A small protein surface made of strands, loops and helices poses a mixed chemical problem. Its backbone groups and charged side chains need new partners when they lose water, while its hydrophobic side chains need a snug cover. Here the surface belongs to an HMA domain-containing protein from Treponema, and the binder is an antibody Fv.

Target sequence: MEQKIYVAGMTGSEDEQKTAAAVSAVAGVKRCVVNFEKAQVFVDYDENTADIEKTIRDAISSCGFDVLG

Starting antibody: VH: QVQLVQSGAEVKETGESLNISCKVSGNSSTNYRISWVRQMPGNGLEWMGRIVPGNSYTNYRPSFQGHVTISADKSTSTAYLQWRSLKASDTAMYYCARQDPLGDSPYVSYFAFGIWGQGTMVTVSS VL: EIVMTQSPLTLPVTPGAPASISCRSSQSLLFGDDFTVIDWYLQKPGQSPQLLIYLESNRASGVPDRFSGSGSGTDFTLKISRVEAEDVGVYYCMQSLVGFDFGQGTRLEIK

A model of the two together, with the target as the first chain:
Amino acid sequence: MEQKIYVAGMTGSEDEQKTAAAVSAVAGVKRCVVNFEKAQVFVDYDENTADIEKTIRDAISSCGFDVLG
Amino acid sequence: QVQLVQSGAEVKETGESLNISCKVSGNSSTNYRISWVRQMPGNGLEWMGRIVPGNSYTNYRPSFQGHVTISADKSTSTAYLQWRSLKASDTAMYYCARQDPLGDSPYVSYFAFGIWGQGTMVTVSS
Amino acid sequence: EIVMTQSPLTLPVTPGAPASISCRSSQSLLFGDDFTVIDWYLQKPGQSPQLLIYLESNRASGVPDRFSGSGSGTDFTLKISRVEAEDVGVYYCMQSLVGFDFGQGTRLEIK
Repeated sequence: MEQKIYVAGMTGSEDEQKTAAAVSAVAGVKRCVVNFEKAQVFVDYDENTADIEKTIRDAISSCGFDVLG
Repeated sequence: QVQLVQSGAEVKETGESLNISCKVSGNSSTNYRISWVRQMPGNGLEWMGRIVPGNSYTNYRPSFQGHVTISADKSTSTAYLQWRSLKASDTAMYYCARQDPLGDSPYVSYFAFGIWGQGTMVTVSS
Repeated sequence: EIVMTQSPLTLPVTPGAPASISCRSSQSLLFGDDFTVIDWYLQKPGQSPQLLIYLESNRASGVPDRFSGSGSGTDFTLKISRVEAEDVGVYYCMQSLVGFDFGQGTRLEIK
């Protein structure tokens, strides 16, 4: 399952790396690409993992960024 | 009720170190962030950086990266802004600001600067 | 960095009259599912800033309904339907889409 999540507040590549690390650590996430200039996180994940969409969003928010969709 | 109480005004010389504080008092929730905002004399507001106290994640405006350090002590509910070597251009009012989640949607998490400290005036002379 | 440009820089208003403050961003703040990532703050004389409006048009808790925000993409407006003496201060717009950038401020005065 592939999803684009809109994420505000990142300022550079260090924020991308922190966000990518946090999202990749979520069980069921297969791959993750973060682009701070486009305010986007692309994620591919196993849709059968319970609550994975919320867990991904919580991981992003824990880095100090705002989830917009 | 949550309040942010900052340390008192500072008068310093260039090259000195400084650590100013922002204490969170009152009933504190778990999901918040602390930012530091600079206001140079006669000028507007400039965001410097932010910390998530629960996990110590920080992010900085690139122009401040390496010039200041933001940290937090969970045991005292206090955030810090630190300079290793002050410059005259560091003369400013410094605010801490707390962000809490806004809105009621489980899919939207937005954090605005809803609670501000009283400010700490820092004066740096050569 | 997104440049936020406010106008006017100084706004004298007769008590009870409406006021309008403009803010323009150097790139679009409309993003995702119709979110516009702009907030408004007021700094009253001798005080810390306080949040007025978040995400373009949402009033923060305790903010009177005479304050409203609106805009499109890159052009945003804060309106005060009836200015009161306690509204004096400097108004800042702020983008939070990529980092955080404030406008230079609009000083509202009672004449």

All structures and effects on binding described here come from computational prediction, not from laboratory measurement. Residues are numbered sequentially along each chain, without an antibody numbering scheme. Each variant is built on the current lead, initially the starting antibody, and compared with it.

Problem: Heavy-chain Gly103 in CDR-H3 makes no lasting contact, while light-chain Val98 in CDR-L3 rests against target Phe36. What do heavy-chain Gly103Ser and light-chain Val98Ile do together?

Solution: Predicted binding is stronger, and the variant becomes the current lead. The isoleucine reaches target Glu37 as well as Phe36. The serine stays out of contact, but nearby heavy-chain Tyr107 gains a backbone hydrogen bond with target Gly69. Either substitution could be responsible.

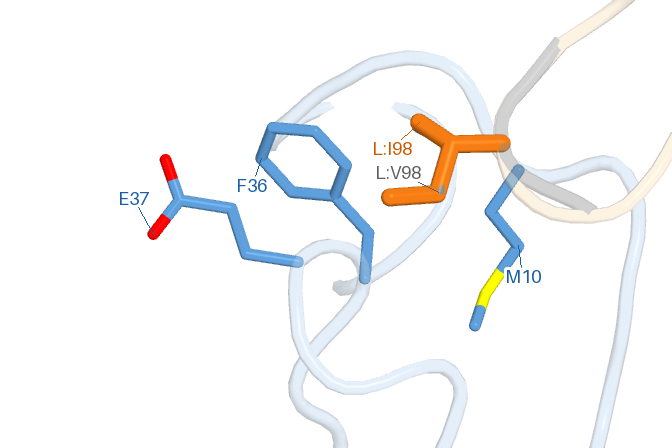
Light-chain Val98Ile, with the old side chain gray, the new one orange, and target Met10, Phe36 and Glu37 blue. In every panel, a dashed line is a polar contact in that particular model; only those that persist from model to model count as bonds in the text.

Problem: Heavy-chain Arg50 in CDR-H2 lies against target Gly64 and hydrogen-bonds to its backbone. How does Arg50Phe fare?

Solution: It ranks far lower, and the prediction cannot place the antibody reliably. Phenylalanine has no side-chain donor, so it probably leaves the target backbone without a partner.

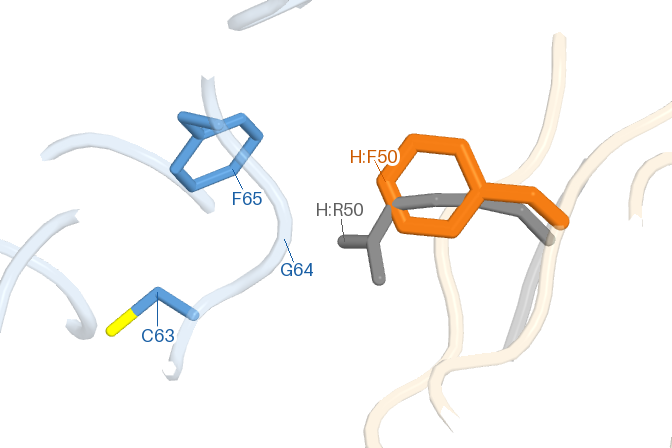
Heavy-chain Arg50Phe beside target Cys63, Gly64 and Phe65.

Problem: Heavy-chain Pro101 in CDR-H3 has no consistent contact with the target. What follows from Pro101Ile?

Solution: The variant comes out ahead in the prediction and is carried forward. Isoleucine finds no partner either, and heavy-chain Phe111 loses its packing against target Asp66. The contacts do not explain the gain, though removing proline may let the loop settle differently.

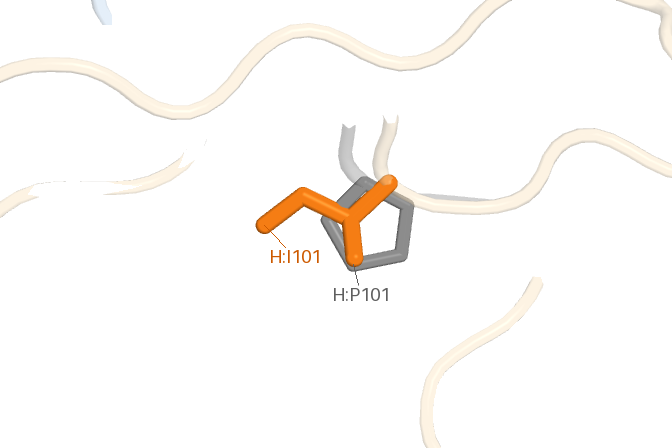
Heavy-chain Pro101Ile, with no target residue near enough to draw.

Problem: Heavy-chain Arg33 in CDR-H1 forms a salt bridge with target Asp66 and hydrogen-bonds to Ser61 and the backbone of Ser61, Gly64 and Phe65. Heavy-chain Asn59 in CDR-H2 hydrogen-bonds to target Asp15. What happens with Arg33His plus Asn59Ile?

Solution: Predicted binding is far weaker, with no dependable arrangement of the complex. Histidine is shorter than arginine and mostly neutral, and the isoleucine side chain cannot hydrogen-bond, so both changes may contribute.

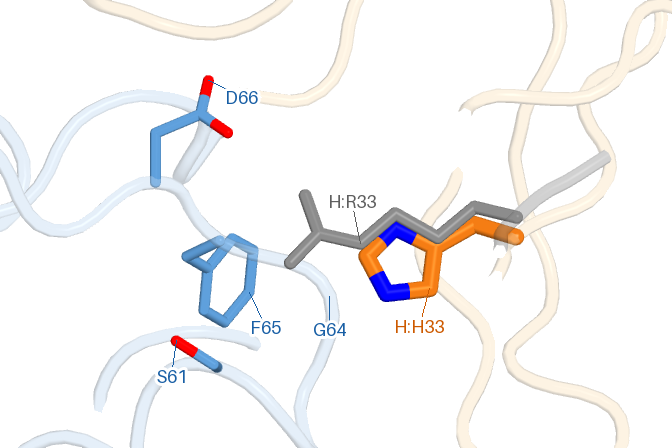
Heavy-chain Arg33His with target Ser61, Gly64, Phe65 and Asp66.

Problem: Heavy-chain Tyr107 in CDR-H3 leans on target Arg57 and pairs its backbone with target Gly69. What if Tyr107His accompanies heavy-chain Arg33Pro, which replaces the arginine bridging to target Asp66?

Solution: This variant falls far behind in the prediction, and its binding mode is uncertain. Losing the arginine's polar network is a plausible cause, although neither substitution is tested alone.

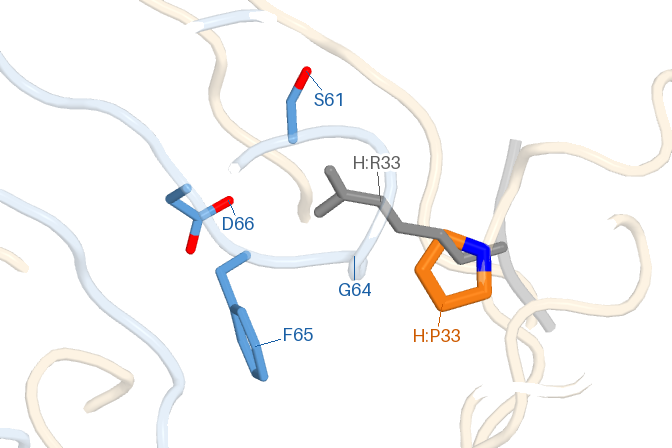
Heavy-chain Arg33Pro with target Ser61, Gly64, Phe65 and Asp66.

Problem: Light-chain Leu97 in CDR-L3 touches target Ala39 and shares a backbone hydrogen bond with target Gly9. What does Leu97Arg do?

Solution: The variant is expected to be a stronger binder and takes over as the current lead. Arginine preserves these contacts and adds a hydrogen bond to the backbone of target Lys38, while some heavy-chain packing around target Phe65 and Asp66 rearranges. Its long stem probably stands in for leucine as its tip reaches a carbonyl.

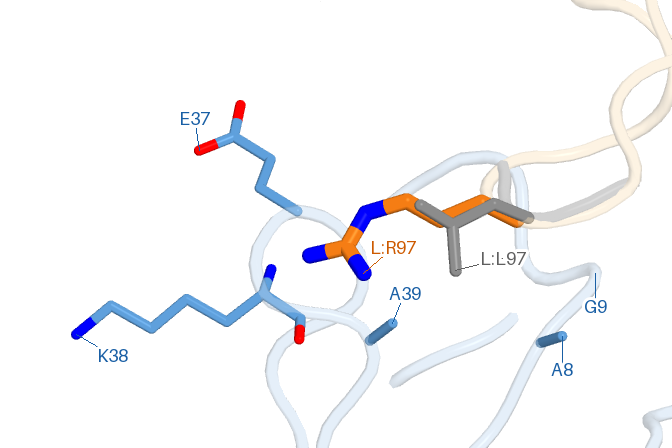
Light-chain Leu97Arg among target Ala8, Gly9, Glu37, Lys38 and Ala39.

Problem: Heavy-chain Phe111 in CDR-H3 sits against target Asp66 and bonds to it through its own backbone. Light-chain Gly32 in CDR-L1 only grazes target Tyr6. How do heavy-chain Phe111Asn and light-chain Gly32Met fare together?

Solution: The pair ranks lower and is dropped. Asparagine trades packing for another hydrogen bond to Asp66, and methionine settles against Tyr6. Elsewhere, heavy-chain Tyr110 loses target Leu68 and light-chain Phe31 loses target Val7. The lost packing may outweigh the gains.

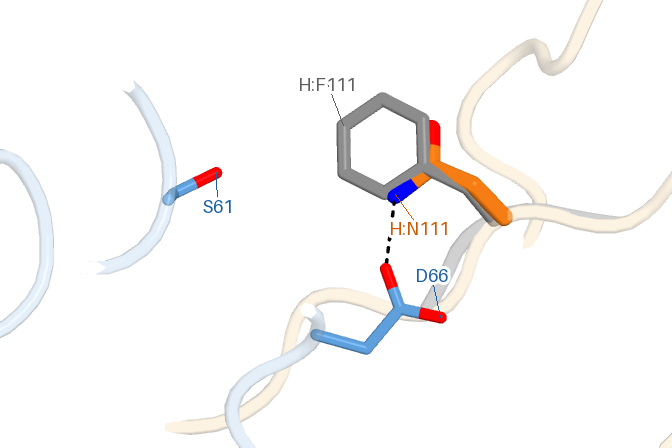
Heavy-chain Phe111Asn near target Ser61 and Asp66.

Problem: Heavy-chain Val108 in CDR-H3 brushes target Val67, Leu68 and Gly69. What is the effect of Val108Tyr?

Solution: Predicted binding is much weaker. Tyrosine does lie against Leu68, but neighbouring heavy-chain Tyr107 loses its backbone bond with Gly69. The larger ring probably pushes the loop away from the end of the target strand.

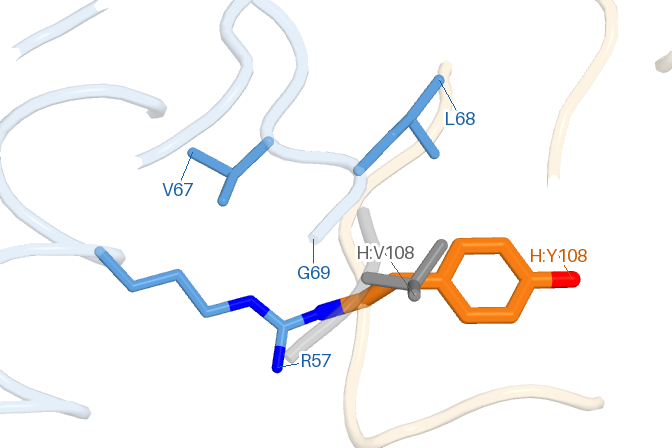
Heavy-chain Val108Tyr with target Arg57, Val67, Leu68 and Gly69.

Problem: Heavy-chain Arg50 now hydrogen-bonds to the backbone of target Gly9 and Gly64 and also touches Phe65. What does Arg50Leu bring?

Solution: The variant ranks far lower. Leucine makes no lasting contact, the antibody shifts, and contacts with target Thr11, Asp15 and Arg57 are lost. This suggests that the arginine helps position the wider interface.

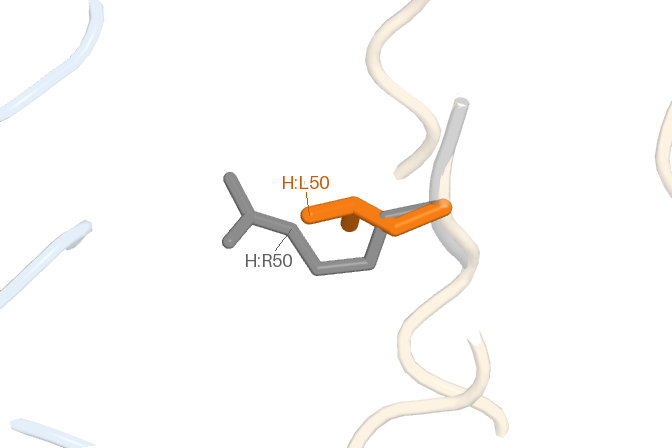
Heavy-chain Arg50Leu, with the earlier binder overlaid on the variant's pose and no target residue within drawing range.

Problem: Heavy-chain Phe111 still holds its ring against target Asp66. What happens when Phe111Tyr adds a hydroxyl?

Solution: Predicted binding is about the same, so the current lead stays. Tyrosine retains the Asp66 contacts and hydrogen-bonds to target Ser61, while light-chain Phe31 loses target Val7. The new bond may merely repay the cost of taking the hydroxyl out of water.

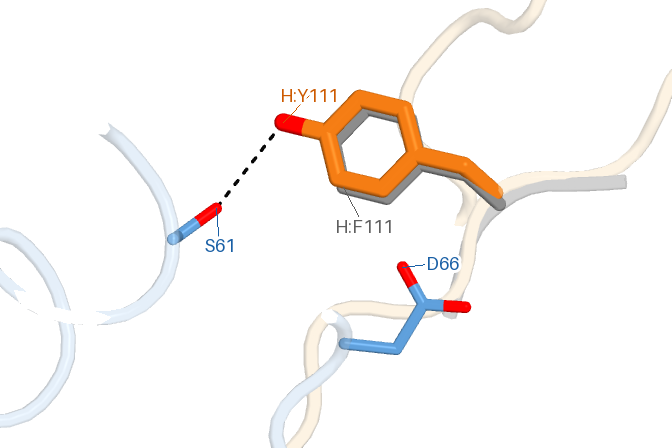
Heavy-chain Phe111Tyr near target Ser61 and Asp66.

Problem: Light-chain Val37 in CDR-L1 skims target Leu68, and heavy-chain Arg50 bonds to the target backbone at Gly9 and Gly64. How does heavy-chain Arg50Gln with light-chain Val37Thr compare?

Solution: It is expected to be a far weaker binder. Neither new residue holds a contact, and the antibody docks differently. The effects cannot be separated, but given the phenylalanine and leucine results, glutamine probably lacks the reach or charge needed here.

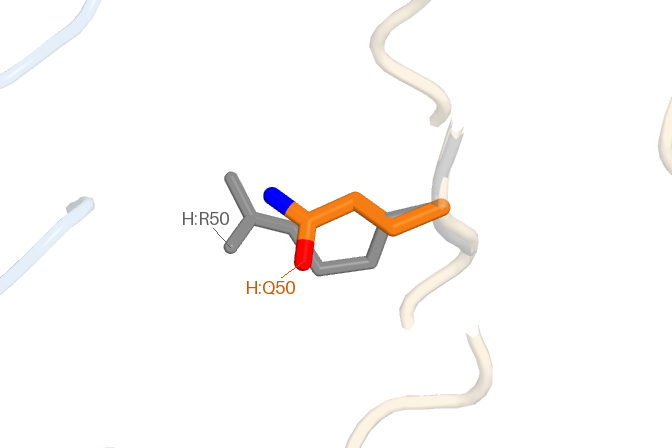
Heavy-chain Arg50Gln, with the earlier binder overlaid on the variant's pose and no target residue close enough to show.

Problem: Light-chain Ser96 in CDR-L3 makes a backbone-to-backbone hydrogen bond with target Gly9. What comes of Ser96Gln?

Solution: It comes out far behind in the prediction, which yields no trustworthy placement. Even a backbone contact can depend on the side chain, and glutamine may be too large for this close approach.

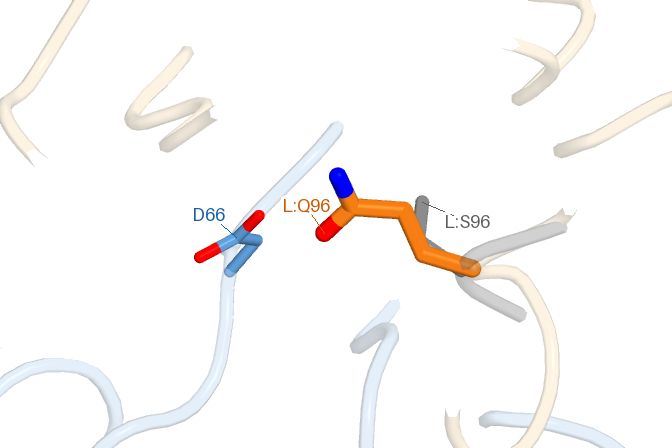
Light-chain Ser96Gln near target Asp66.

Problem: In CDR-L1, light-chain Gly32 scarcely reaches target Tyr6, and light-chain Asp33 has no regular partner on the target. What do Gly32Glu and Asp33Ser do together?

Solution: The variant ranks higher and becomes the current lead. Both new residues lie against Tyr6, the glutamate hydrogen-bonds to it, and the serine bonds to the backbone of target Leu68. Heavy-chain Val108 and light-chain Val37 also close in on Leu68. A snugger fit over these strands is the likely reason, with credit going to the pair.

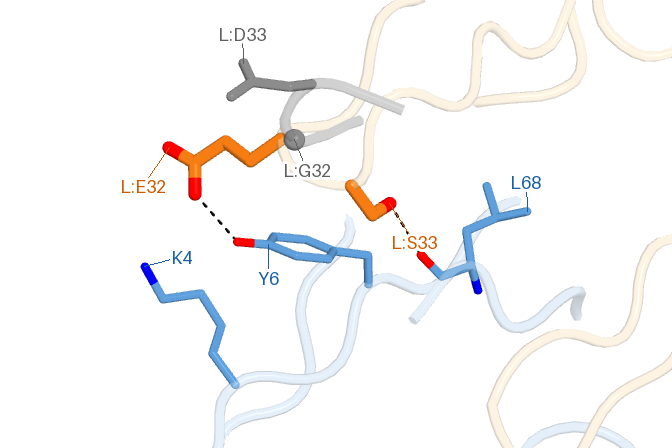
Light-chain Gly32Glu and Asp33Ser with target Lys4, Tyr6 and Leu68.

Problem: Heavy-chain Tyr110 in CDR-H3 lies across target Asp66 and Leu68. How does Tyr110Glu fare?

Solution: Predicted binding is far weaker, and no reliable complex emerges. The substitution probably uncovers Leu68 while placing a negative charge beside the acidic Asp66.

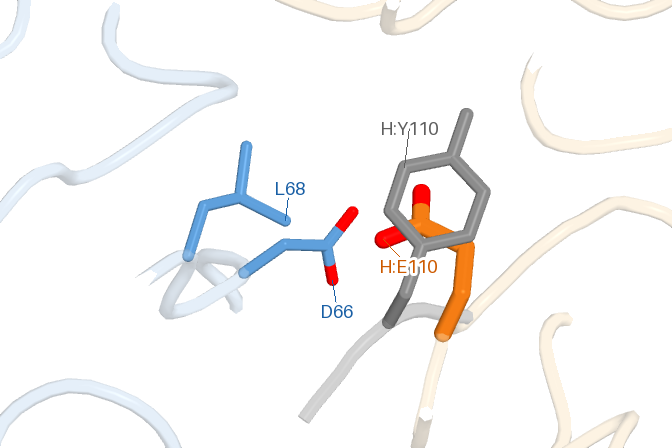
Heavy-chain Tyr110Glu, overlaid on the earlier design's pose, with target Asp66 and Leu68.

Problem: Light-chain Phe35 in CDR-L1 covers target Leu68, while light-chain Arg97 contacts target Gly9, Lys38 and Ala39. What results from Phe35Pro with Arg97Tyr?

Solution: The combination ranks much lower. Proline loses touch with Leu68, and light-chain Ser33 lets go of target Tyr6 and Leu68. Tyrosine keeps Gly9 and Ala39 but lacks the bond to Lys38. Losses in either loop could account for the drop.

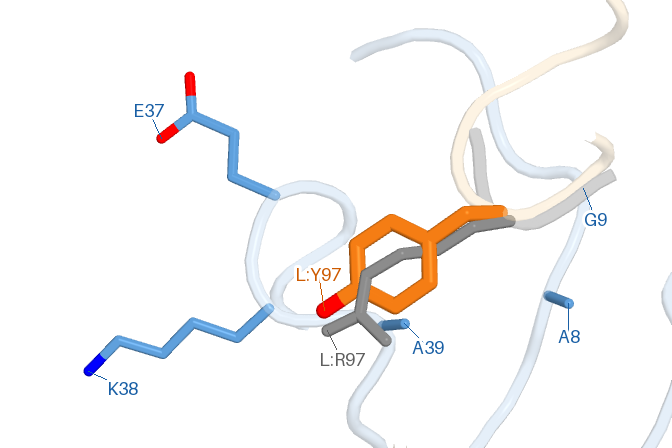
Light-chain Arg97Tyr among target Ala8, Gly9, Glu37, Lys38 and Ala39.

Problem: Light-chain Ile98 rests against target Phe36. What does Ile98Leu change?

Solution: The variant comes out about level in the prediction, and isoleucine is retained. Leucine also meets Phe36, with a few contacts exchanged elsewhere, so the exact branching seems to matter little.

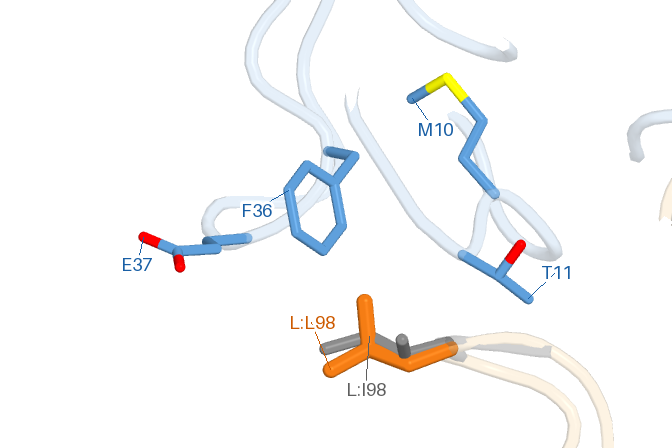
Light-chain Ile98Leu with target Met10, Thr11, Phe36 and Glu37.

The best design overall carries heavy-chain Pro101Ile and Gly103Ser with light-chain Gly32Glu, Asp33Ser, Leu97Arg and Val98Ile. It is expected to be a far stronger binder than the starting antibody, and its interface is modelled with confidence.

Final sequence: VH: QVQLVQSGAEVKETGESLNISCKVSGNSSTNYRISWVRQMPGNGLEWMGRIVPGNSYTNYRPSFQGHVTISADKSTSTAYLQWRSLKASDTAMYYCARQDILSDSPYVSYFAFGIWGQGTMVTVSS VL: EIVMTQSPLTLPVTPGAPASISCRSSQSLLFESDFTVIDWYLQKPGQSPQLLIYLESNRASGVPDRFSGSGSGTDFTLKISRVEAEDVGVYYCMQSRIGFDFGQGTRLEIK

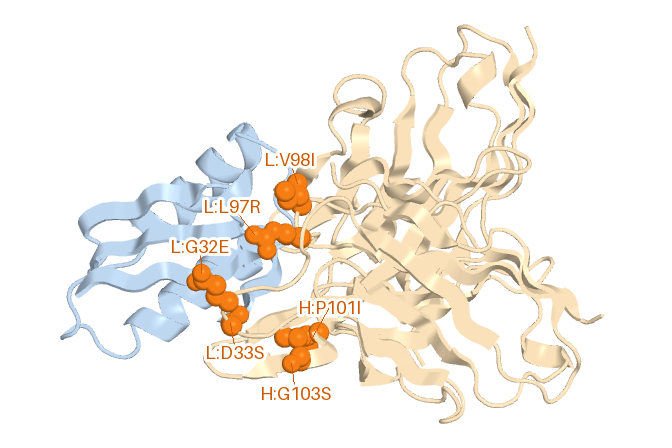
The whole final complex, with the target pale blue, the antibody pale orange and the substituted side chains as orange spheres.

The predictions favor a binder that satisfies this target's exposed backbone. Heavy-chain Arg33 and Arg50 supply long, positive donors around target Gly64, with Arg33 also bridging to Asp66, and light-chain Arg97 reaches the backbone of target Lys38. Heavy-chain Tyr107 and Ser109 pair their backbones with target Gly69 and Val67, while CDR-L3 does so with target Gly9 and Met10.

Around these bonds, the predictions favor aromatic rings at heavy-chain 110 and 111, and isoleucine or leucine at light-chain 98. On evidence from paired substitutions, they also favor light-chain Glu32 and Ser33 beside target Tyr6, and light-chain Phe35 over target Leu68. They disfavor replacing the heavy-chain arginines, most clearly Arg50, putting an acid at heavy-chain 110, or adding bulk at heavy-chain 108 or light-chain 96, where the backbones approach closely.